Substitutions in a nanobody against odorant binding protein 33

The nanobody covered a largely helical surface of odorant binding protein 33 from Cylas formicarius. This surface consisted of two helical stretches and an adjoining loop near the N-terminus, with aromatic side chains set among polar and charged ones.

Target sequence: MKTTILVCTVLLGYVVAAPQYTAEYFKVHQECQADSKYLISDMTVFQELEYEKKKPSEVKIPSNFNDHMFCMYNKLGIVDDKGKINESVAVDKLKSFFEKPSSSATIVAECSASASASTGAAAVSGAFYFCLLESFA

Starting nanobody sequence: QVQLQESGGGLVQAGGSLRLSCAASGFTSGIQATGWYRQAPGKEREFVAAISKGGETDYADSVKGRFTISRDNAKNTVYLQMNSLKPEDTAVYYCAAWKAYRDDYSDYWGQGTQVTVSS

A model of the two together, with the target as the first chain:
């Protein structure tokens, strides 16, 4: 088969469009879901954003979404308690999420600059997520 | 829908070994990671180990060097080999999986299996 498609992982027929999550990301996801402040009870938001590639304006974003992303990025070492982004850590932890992993440093730097205009660690974390999302696989 | 079934728990003396199994059934395509958590009486649930679809692993510091997570894709089963067990490893062990697939983007949990390590 061709190529093309997505390769032989079709198994076969797979669309390899979703991010490739890590075991550490899974761990942190479960930790954040265990705290009611950070829990996203309806995970379809991630399905719509990350798998179906819907625009954020077309998705019902939970009111605590920024808090959830702060929990994730803080536990991964990407965003500190003051909302400062550590770009090298972000590249390291999120490279596998991007369609073009070789562009990770450029993507992270651009999104870090844009997200850092937000006030507060939760707002920074959400803004960073939505900026990076445009480049996810 | 996915069902997860843990097995292999039991009573063992300190220093001993156990192997836990987490068998996944149902529509298992799209599982991105599977892991083990544990909860001792009166304590919060804590992470033990996880393995991603691509085979990358992560472990809690308290179990590194003693526990090994692995996967048999032909059997849709994830294992936790637990060596050099200590009384503080006593807990209910839960298997969890994260699925990312069209129309199913969810966490799944097993019912748990008891591990008791006597001194």
């Amino acid at each position: 088969m061709k190529t093309t498609i997505l390769v032989c992982t079709v198994l076969l027929g797979y669309v390899v469009a979703a991010p490739q999550y890590t075991a550490e990301y899974f761990k942190v996801h479960q930790e954040c879901q265990a705290d009611s402040k950070y829990l996203i009870s309806d995970m379809t938001v991630f399905q719509e954003l990350e798998y179906e590639k819907k625009k954020p304006s077309e998705v019902k974003i939970p009111s605590n979404f920024n808090d959830h992303m702060f929990c994730m990025y803080n536990k991964l070492g990407i965003v500190d308690d003051k909302g400062k982004i550590n770009e090298s850590v972000a590249v390291d932890k999120l490279k596998s999420f991007f369609e073009k992993p070789s562009s990770s440093a450029t993507i992270v730097a651009e999104c870090s600059a844009s997200a850092s205009a937000s006030t507060g660690a939760a707002a920074v974390s959400g803004a960073f997520y939505f900026c990076l999302l445009e480049s996810f696989a | 829908q996915v069902q997860l079934q843990e097995s292999g728990g039991g009573l063992v003396q300190a220093g001993g070994s156990l192997r836990l199994s987490c068998a996944a059934s149902g529509f298992t395509s799209g599982i991105q990671a599977t892991g083990w958590y544990r909860q001792a009486p009166g304590k919060e649930r804590e992470f033990v180990a996880a393995i991603s679809k691509g085979g990358e692993t992560d472990y809690a510091d308290s179990v590194k060097g003693r526990f090994t997570i692995s996967r048999d894709n032909a059997k849709n089963t994830v294992y936790l080999q637990m060596n050099s067990l200590k009384p503080e490893d006593t807990a209910v062990y839960y298997c969890a999986a994260w699925k990312a697939y069209r129309d199913d983007y969810s966490d799944y949990w097993g019912q748990g299996t008891q591990v008791t390590v006597s001194s």

All structures and binding outcomes were computed, and none was measured. Numbering is sequential along each chain and follows no antibody scheme. Target residues are identified as such, and all others belong to the binder. Each candidate was built on and compared with the running best, initially the starting nanobody.

Y101S, in CDR3, was predicted to render the binder far more potent. Neither side chain made much contact: tyrosine grazed target Q47, and serine grazed target Q47 and Y51. However, neighboring A100 gained packing against target Y21 and Y51 and a backbone hydrogen bond to the latter, while D103 no longer lay near the like-charged target E52. The smaller residue may have let the loop settle better, although Y105 lost a hydrogen bond to target E50. This candidate became the running best.

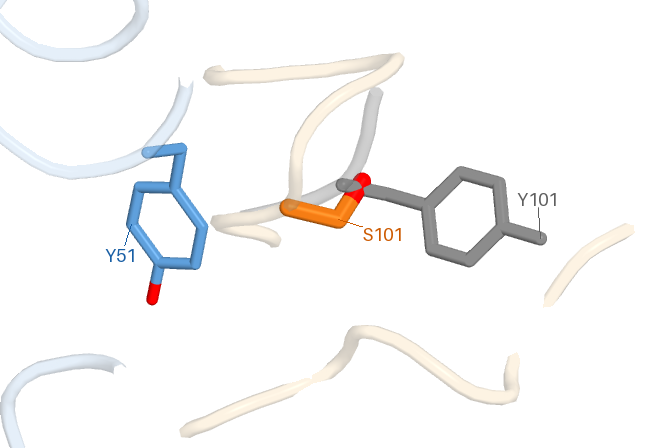
Y101S beside target Y51, with the old side chain gray, the new one orange and the target residue blue. Only one of the repeated predictions is pictured each time, with dashes for its possible hydrogen bonds; the text counts only contacts that most of the models share.

As a result of D107N, in CDR3, predicted affinity fell, and the running best was unchanged. Aspartate and asparagine both hydrogen-bonded to target H29 and Q30, so the contacts did not explain the decline. A charged carboxylate may be a better partner for these polar groups than a neutral amide.

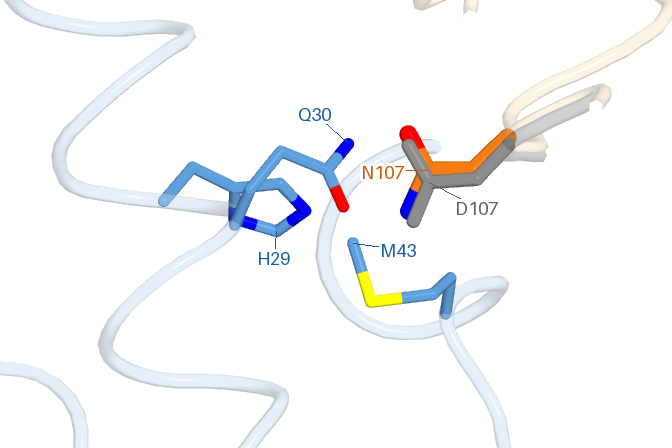
D107N with target H29, Q30 and M43.

The A96W candidate was expected to associate far less readily than the running best and was set aside. At the base of CDR3, alanine had only brushed target F26, whereas tryptophan lay against target F26 and Q30. Q32 also reached target F26, but Y37 and A50 lost it, and A100 lost target Y21. The bulky indole apparently made its contacts at the expense of existing packing.

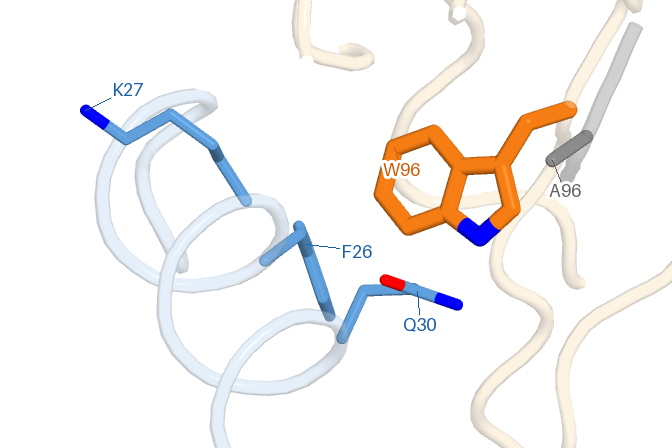
A96W with target F26, K27 and Q30.

For A33I+S101Y, the computed effect on binding was strongly unfavorable, and neither substitution was kept. In CDR1, isoleucine extended the contact of alanine with target F26 to target Y21, T22 and A23, while the restored Y101 stayed as marginal as serine. Y105 regained its hydrogen bond to target E50, but Y37 and A50 parted from target F26, and A100 from target Y21. Crowding at position 33 was plausible, though the pair also undid an earlier gain.

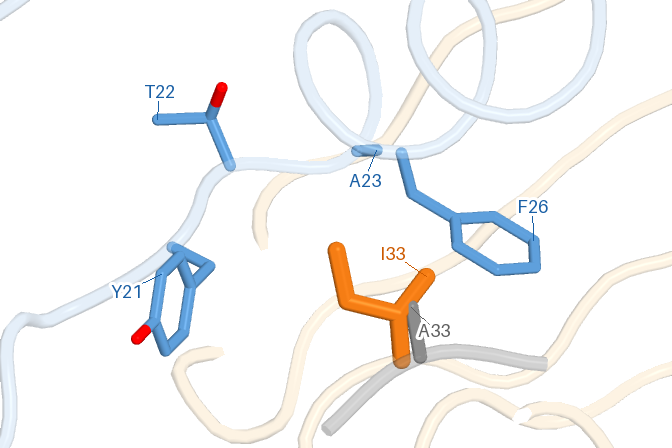
A33I with target Y21, T22, A23 and F26.

With S52T+E56D, both in CDR2, the modelled complex seemed more tightly bound. Serine had rested on target T22, and threonine, with its extra methyl group, also covered target A23. Glutamate had only skimmed target A23, whereas the shorter aspartate hydrogen-bonded to its backbone. D107 additionally packed against target H29. Either substitution could have improved the fit at the start of this target helix, and both entered the running best.

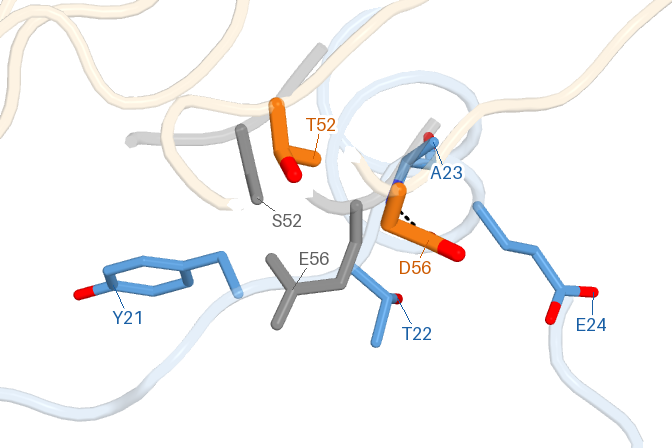
S52T+E56D with target Y21, T22, A23 and E24.

Once D107N was made in this new background, the predicted interaction was severely undermined, and aspartate was retained. D107 had hydrogen-bonded to target H29 and Q30 and packed against the histidine, but asparagine kept only the bond to target Q30. Both tests of this substitution were consistent with a preference for a carboxylate beside target H29.

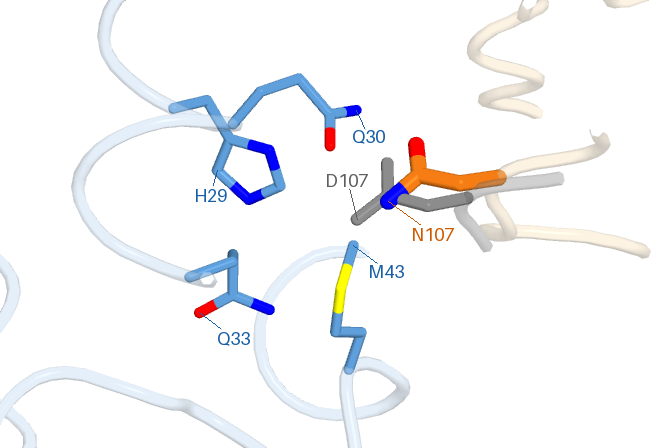
D107N with target H29, Q30, Q33 and M43.

T34N+Y105E was predicted to make the binder far less potent and was not carried forward. Position 34, in CDR1, remained at the fringe of target F26. In CDR3, Y105 had lain across target M43, F46, Q47 and Y51. Glutamate kept the packing with target M43 and hydrogen-bonded to the backbone of target Q47, but brought negative charge close to target E50. Y37 also lost target F26. Lost aromatic packing and charge repulsion were likely costs, although T34N was not tested separately.

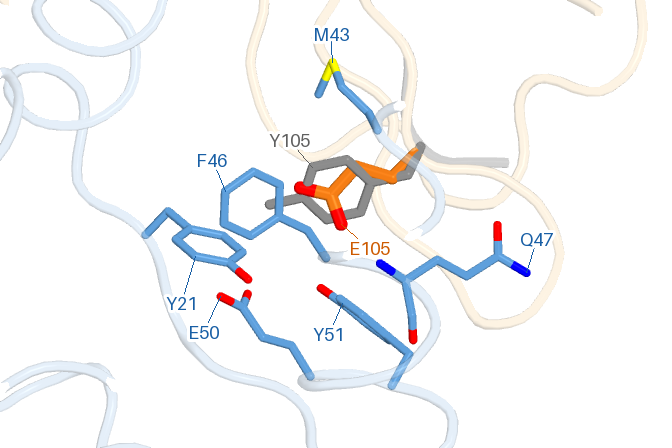
Y105E with target Y21, M43, F46, Q47, E50 and Y51.

As a result of D58F+W98L, predicted affinity rose, and the candidate became the running best. In CDR2, D58 had touched target A23 and formed a salt bridge with target K27. Phenylalanine gave up that bridge and packed along target A23, E24 and K27. In CDR3, leucine kept the contacts of tryptophan with target Y21, F26 and H29, but not target Y25. Y105 gained packing and a hydrogen bond with target Y21, perhaps because leucine left more room. The contribution of each substitution was unresolved.

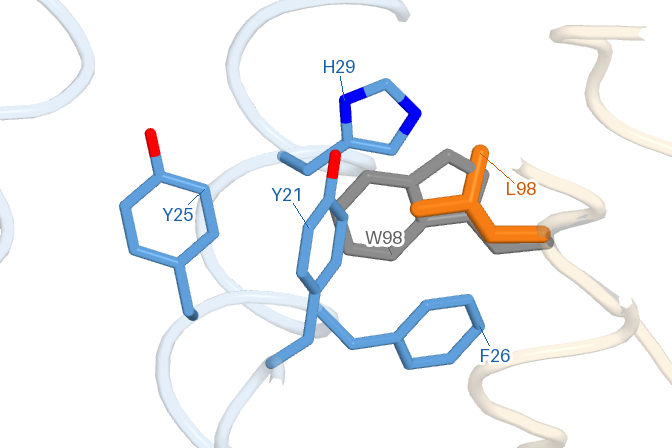
W98L with target Y21, Y25, F26 and H29.

The A100Y+Y105N candidate, altered twice in CDR3, was modelled as associating far less readily and was dropped. A100 had engaged target Y51 through packing and a backbone hydrogen bond. Tyrosine instead lay against target F46 and Q47 and bonded to the backbone of the former. N105 retained only target M43 from the broad footprint of Y105. R102 also lost its bond to the backbone of target Y51, and D107 its packing with target H29. A ring at position 100 apparently could not replace the one at 105.

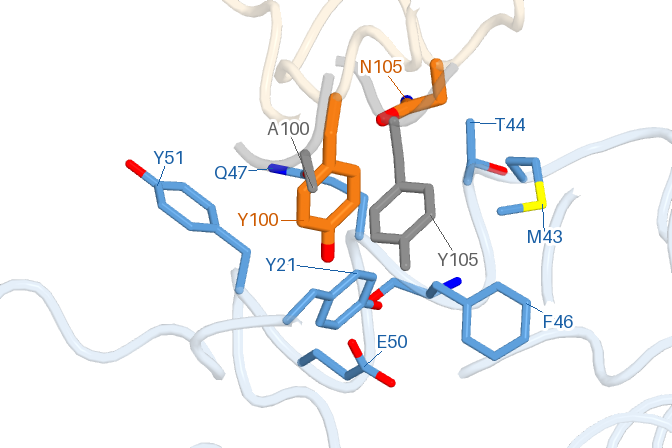
A100Y+Y105N with target Y21, M43, T44, F46, Q47, E50 and Y51.

For A33Y+L98F, the predicted effect on binding was strongly unfavorable, so the running best stood. Y33 reached target K27 in addition to target F26, while F98 kept target F26 but lost the contacts of leucine with target Y21 and H29. Despite new contacts from Q32 and S101, Y37 and A50 came away from target F26, and A100 stopped packing against target Y51. The two added rings may have overfilled the space around the target phenylalanine.

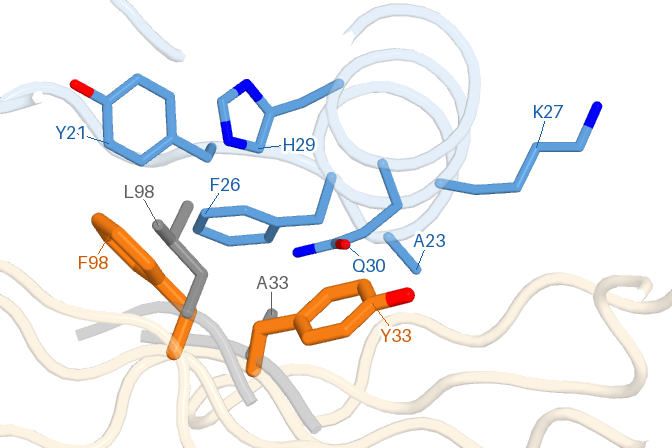
A33Y+L98F with target Y21, A23, F26, K27, H29 and Q30.

With G35A+D107T, the modelled complex seemed far more loosely bound, and the pair was discarded. G35, in CDR1, had lain just within reach of target F26, and D107 had bonded to target H29 and Q30 while packing against target H29 and M43. The candidate could not be placed reliably on the target, so its contacts were unknown. The added methyl group and the missing carboxylate were both possible causes.

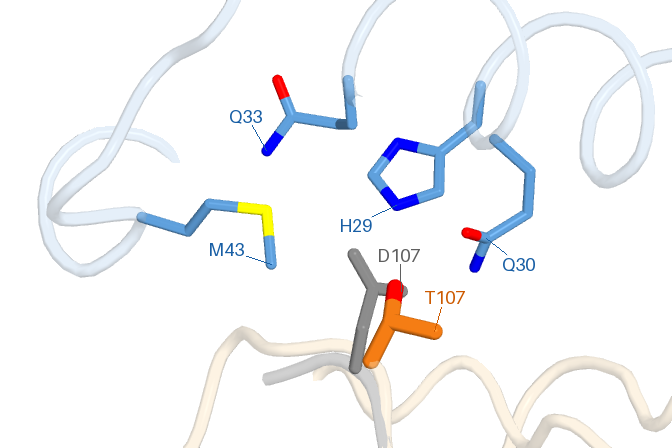
D107T, superimposed on the pose of the running best, with target H29, Q30, Q33 and M43.

Once T52V was made in CDR2, the predicted interaction was essentially preserved. Valine matched threonine in both shape and packing against target T22 and A23, suggesting that the small branched side chain mattered more than its hydroxyl group. The running best kept T52.

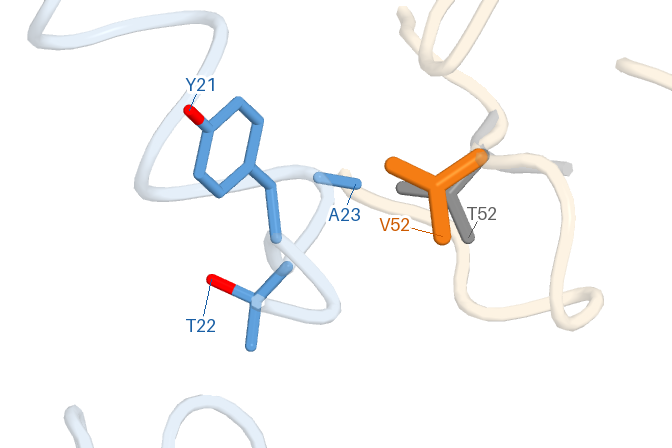
T52V with target Y21, T22 and A23.

A50D+D56V, both in CDR2, was expected to leave the binder far less potent and was not adopted. A50 had contacted target A23 and F26, but aspartate kept only the former. V56 could not supply the side-chain hydrogen bond that D56 made to the backbone of target A23, and it lost target T22. T52 also lost target T22, and Y37 lost target F26. A charge beside the aromatic ring and the missing hydrogen bond could each have contributed.

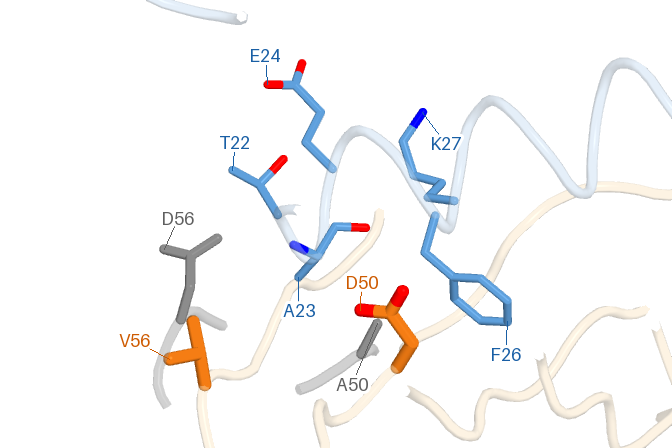
A50D+D56V with target T22, A23, E24, F26 and K27.

As a result of D56E+S101P, much predicted affinity was lost, and neither substitution was retained. Glutamate preserved the packing with target T22 and the bond to the backbone of target A23, and added packing there. Unlike the peripheral serine, proline lay against target Y21, Y25, H29 and F46. Meanwhile, L98 lost target H29, R102 its bond to target Y51, and Y37 its contact with target F26. This pattern suggested a reshaped CDR3, though a cost from D56E could not be excluded.

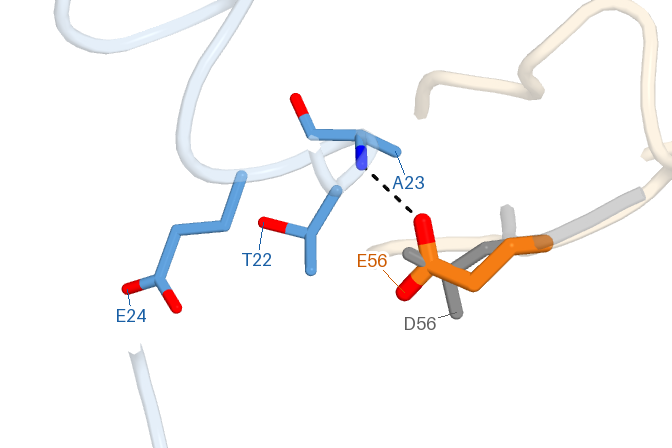
D56E with target T22, A23 and E24.

The S101T candidate was predicted to associate about as readily as the running best, which kept serine. Both residues only brushed target Q47 and Y51, and L98 lost its contact with target H29 without evident penalty. This CDR3 position appeared to accept either small hydroxyl-bearing side chain.

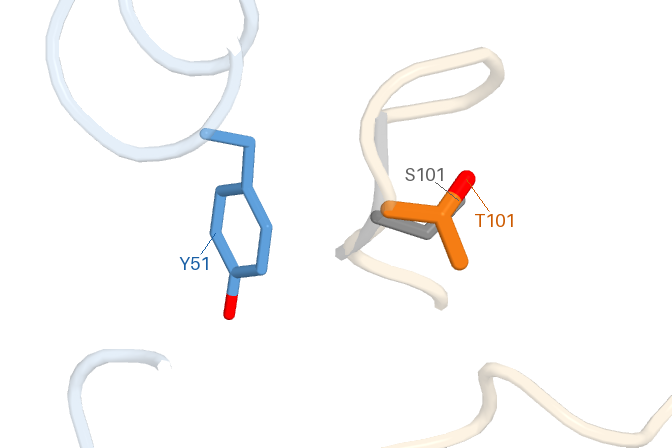
S101T with target Y51.

For F58D+Y105F, the computed effect on binding was roughly null, and the running best was unchanged. D58 restored the salt bridge with target K27 and kept target A23, giving up packing with target E24 and K27. F105 lost the hydrogen bond and packing with target Y21 but still covered target M43, F46, Q47 and Y51. Unless opposing effects cancelled, neither the ring at 58 nor the hydroxyl at 105 was essential.

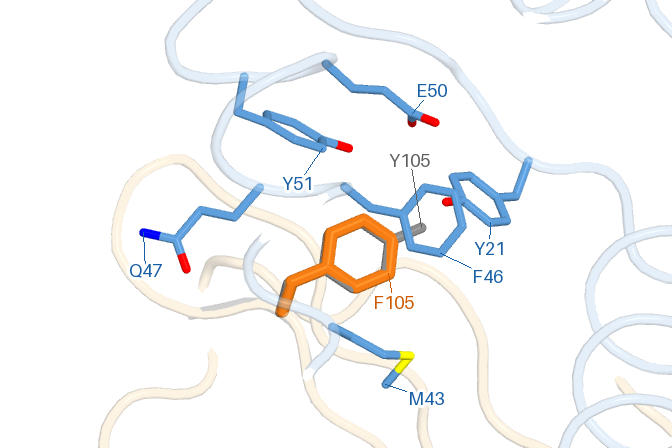
Y105F with target Y21, M43, F46, Q47, E50 and Y51.

With R102K+D104T, both in CDR3, the modelled complex seemed about as tightly bound, and the pair was not taken up. Like arginine, lysine packed against target Y51 and bonded through its own backbone to target Q47. It lacked the bond to the backbone of target Y51 and the contact with target E52, which therefore appeared dispensable here. Position 104 had little contact with target Q47 in either form.

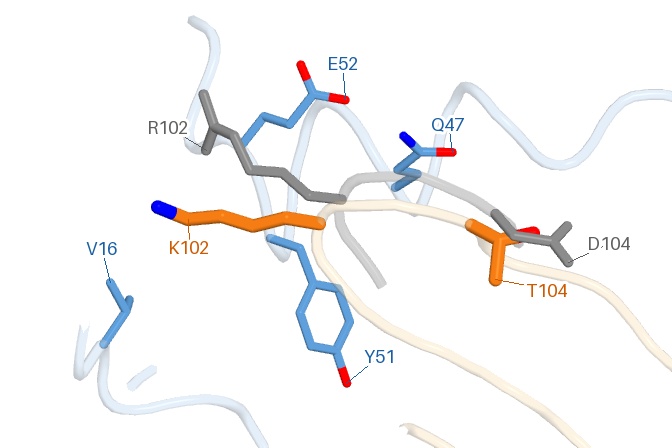
R102K+D104T with target V16, Q47, Y51 and E52.

Once F58L+Y105F was introduced, the predicted interaction stayed much as in the running best, which was again retained. Leucine reproduced the packing of F58 against target A23, E24 and K27. F105 again lost target Y21 while holding target M43, F46, Q47 and Y51. This supported the inference that position 58 was permissive and that the ring did most of the work at 105.

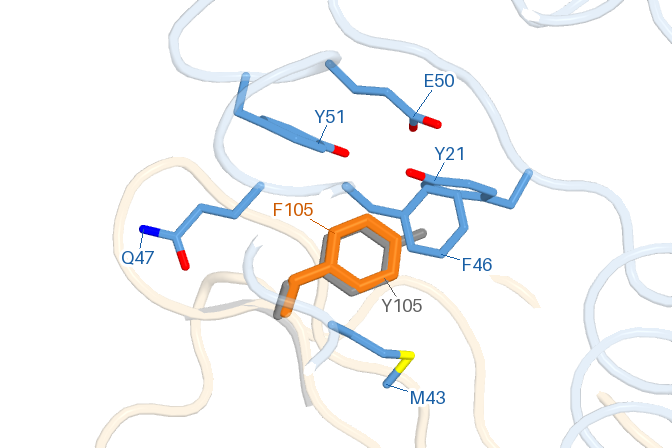
Y105F among target Y21, M43, F46, Q47, E50 and Y51.

The best design overall carried S52T+E56D+D58F+W98L+Y101S. It was predicted to bind far better than the starting nanobody, and its interface was modelled with confidence.

Final sequence: QVQLQESGGGLVQAGGSLRLSCAASGFTSGIQATGWYRQAPGKEREFVAAITKGGDTFYADSVKGRFTISRDNAKNTVYLQMNSLKPEDTAVYYCAALKASRDDYSDYWGQGTQVTVSS

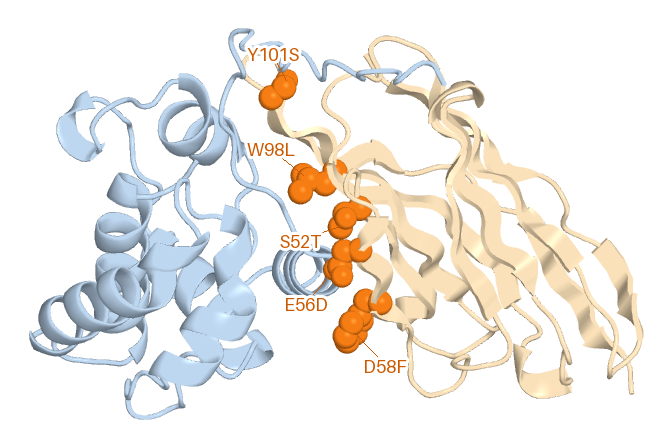
The whole final complex, with the target pale blue, the binder pale orange and side chains that differ from the start as orange spheres.

Taken together, the predictions favored a close but uncrowded fit around target F26, formed by small A33 and A50, framework Y37 and medium-sized L98. Candidates that added bulk at 33, 35 or 96, or charge at 50, fared far worse, although only A96W was tested alone. In CDR3, the predictions favored an aromatic ring at 105 across target M43, F46, Q47 and Y51, aspartate at 107 facing target H29 and Q30, and alanine at 100 against target Y51, followed by serine or threonine at 101. They argued against neutralizing 107 or placing tyrosine at 101 and, from paired substitutions, against proline at 101 and glutamate or asparagine at 105. In CDR2, they favored a small branched residue at 52 against target T22 and A23, together with aspartate at 56 to bond to the target backbone. Positions 58, 102 and 104 appeared to leave the most freedom.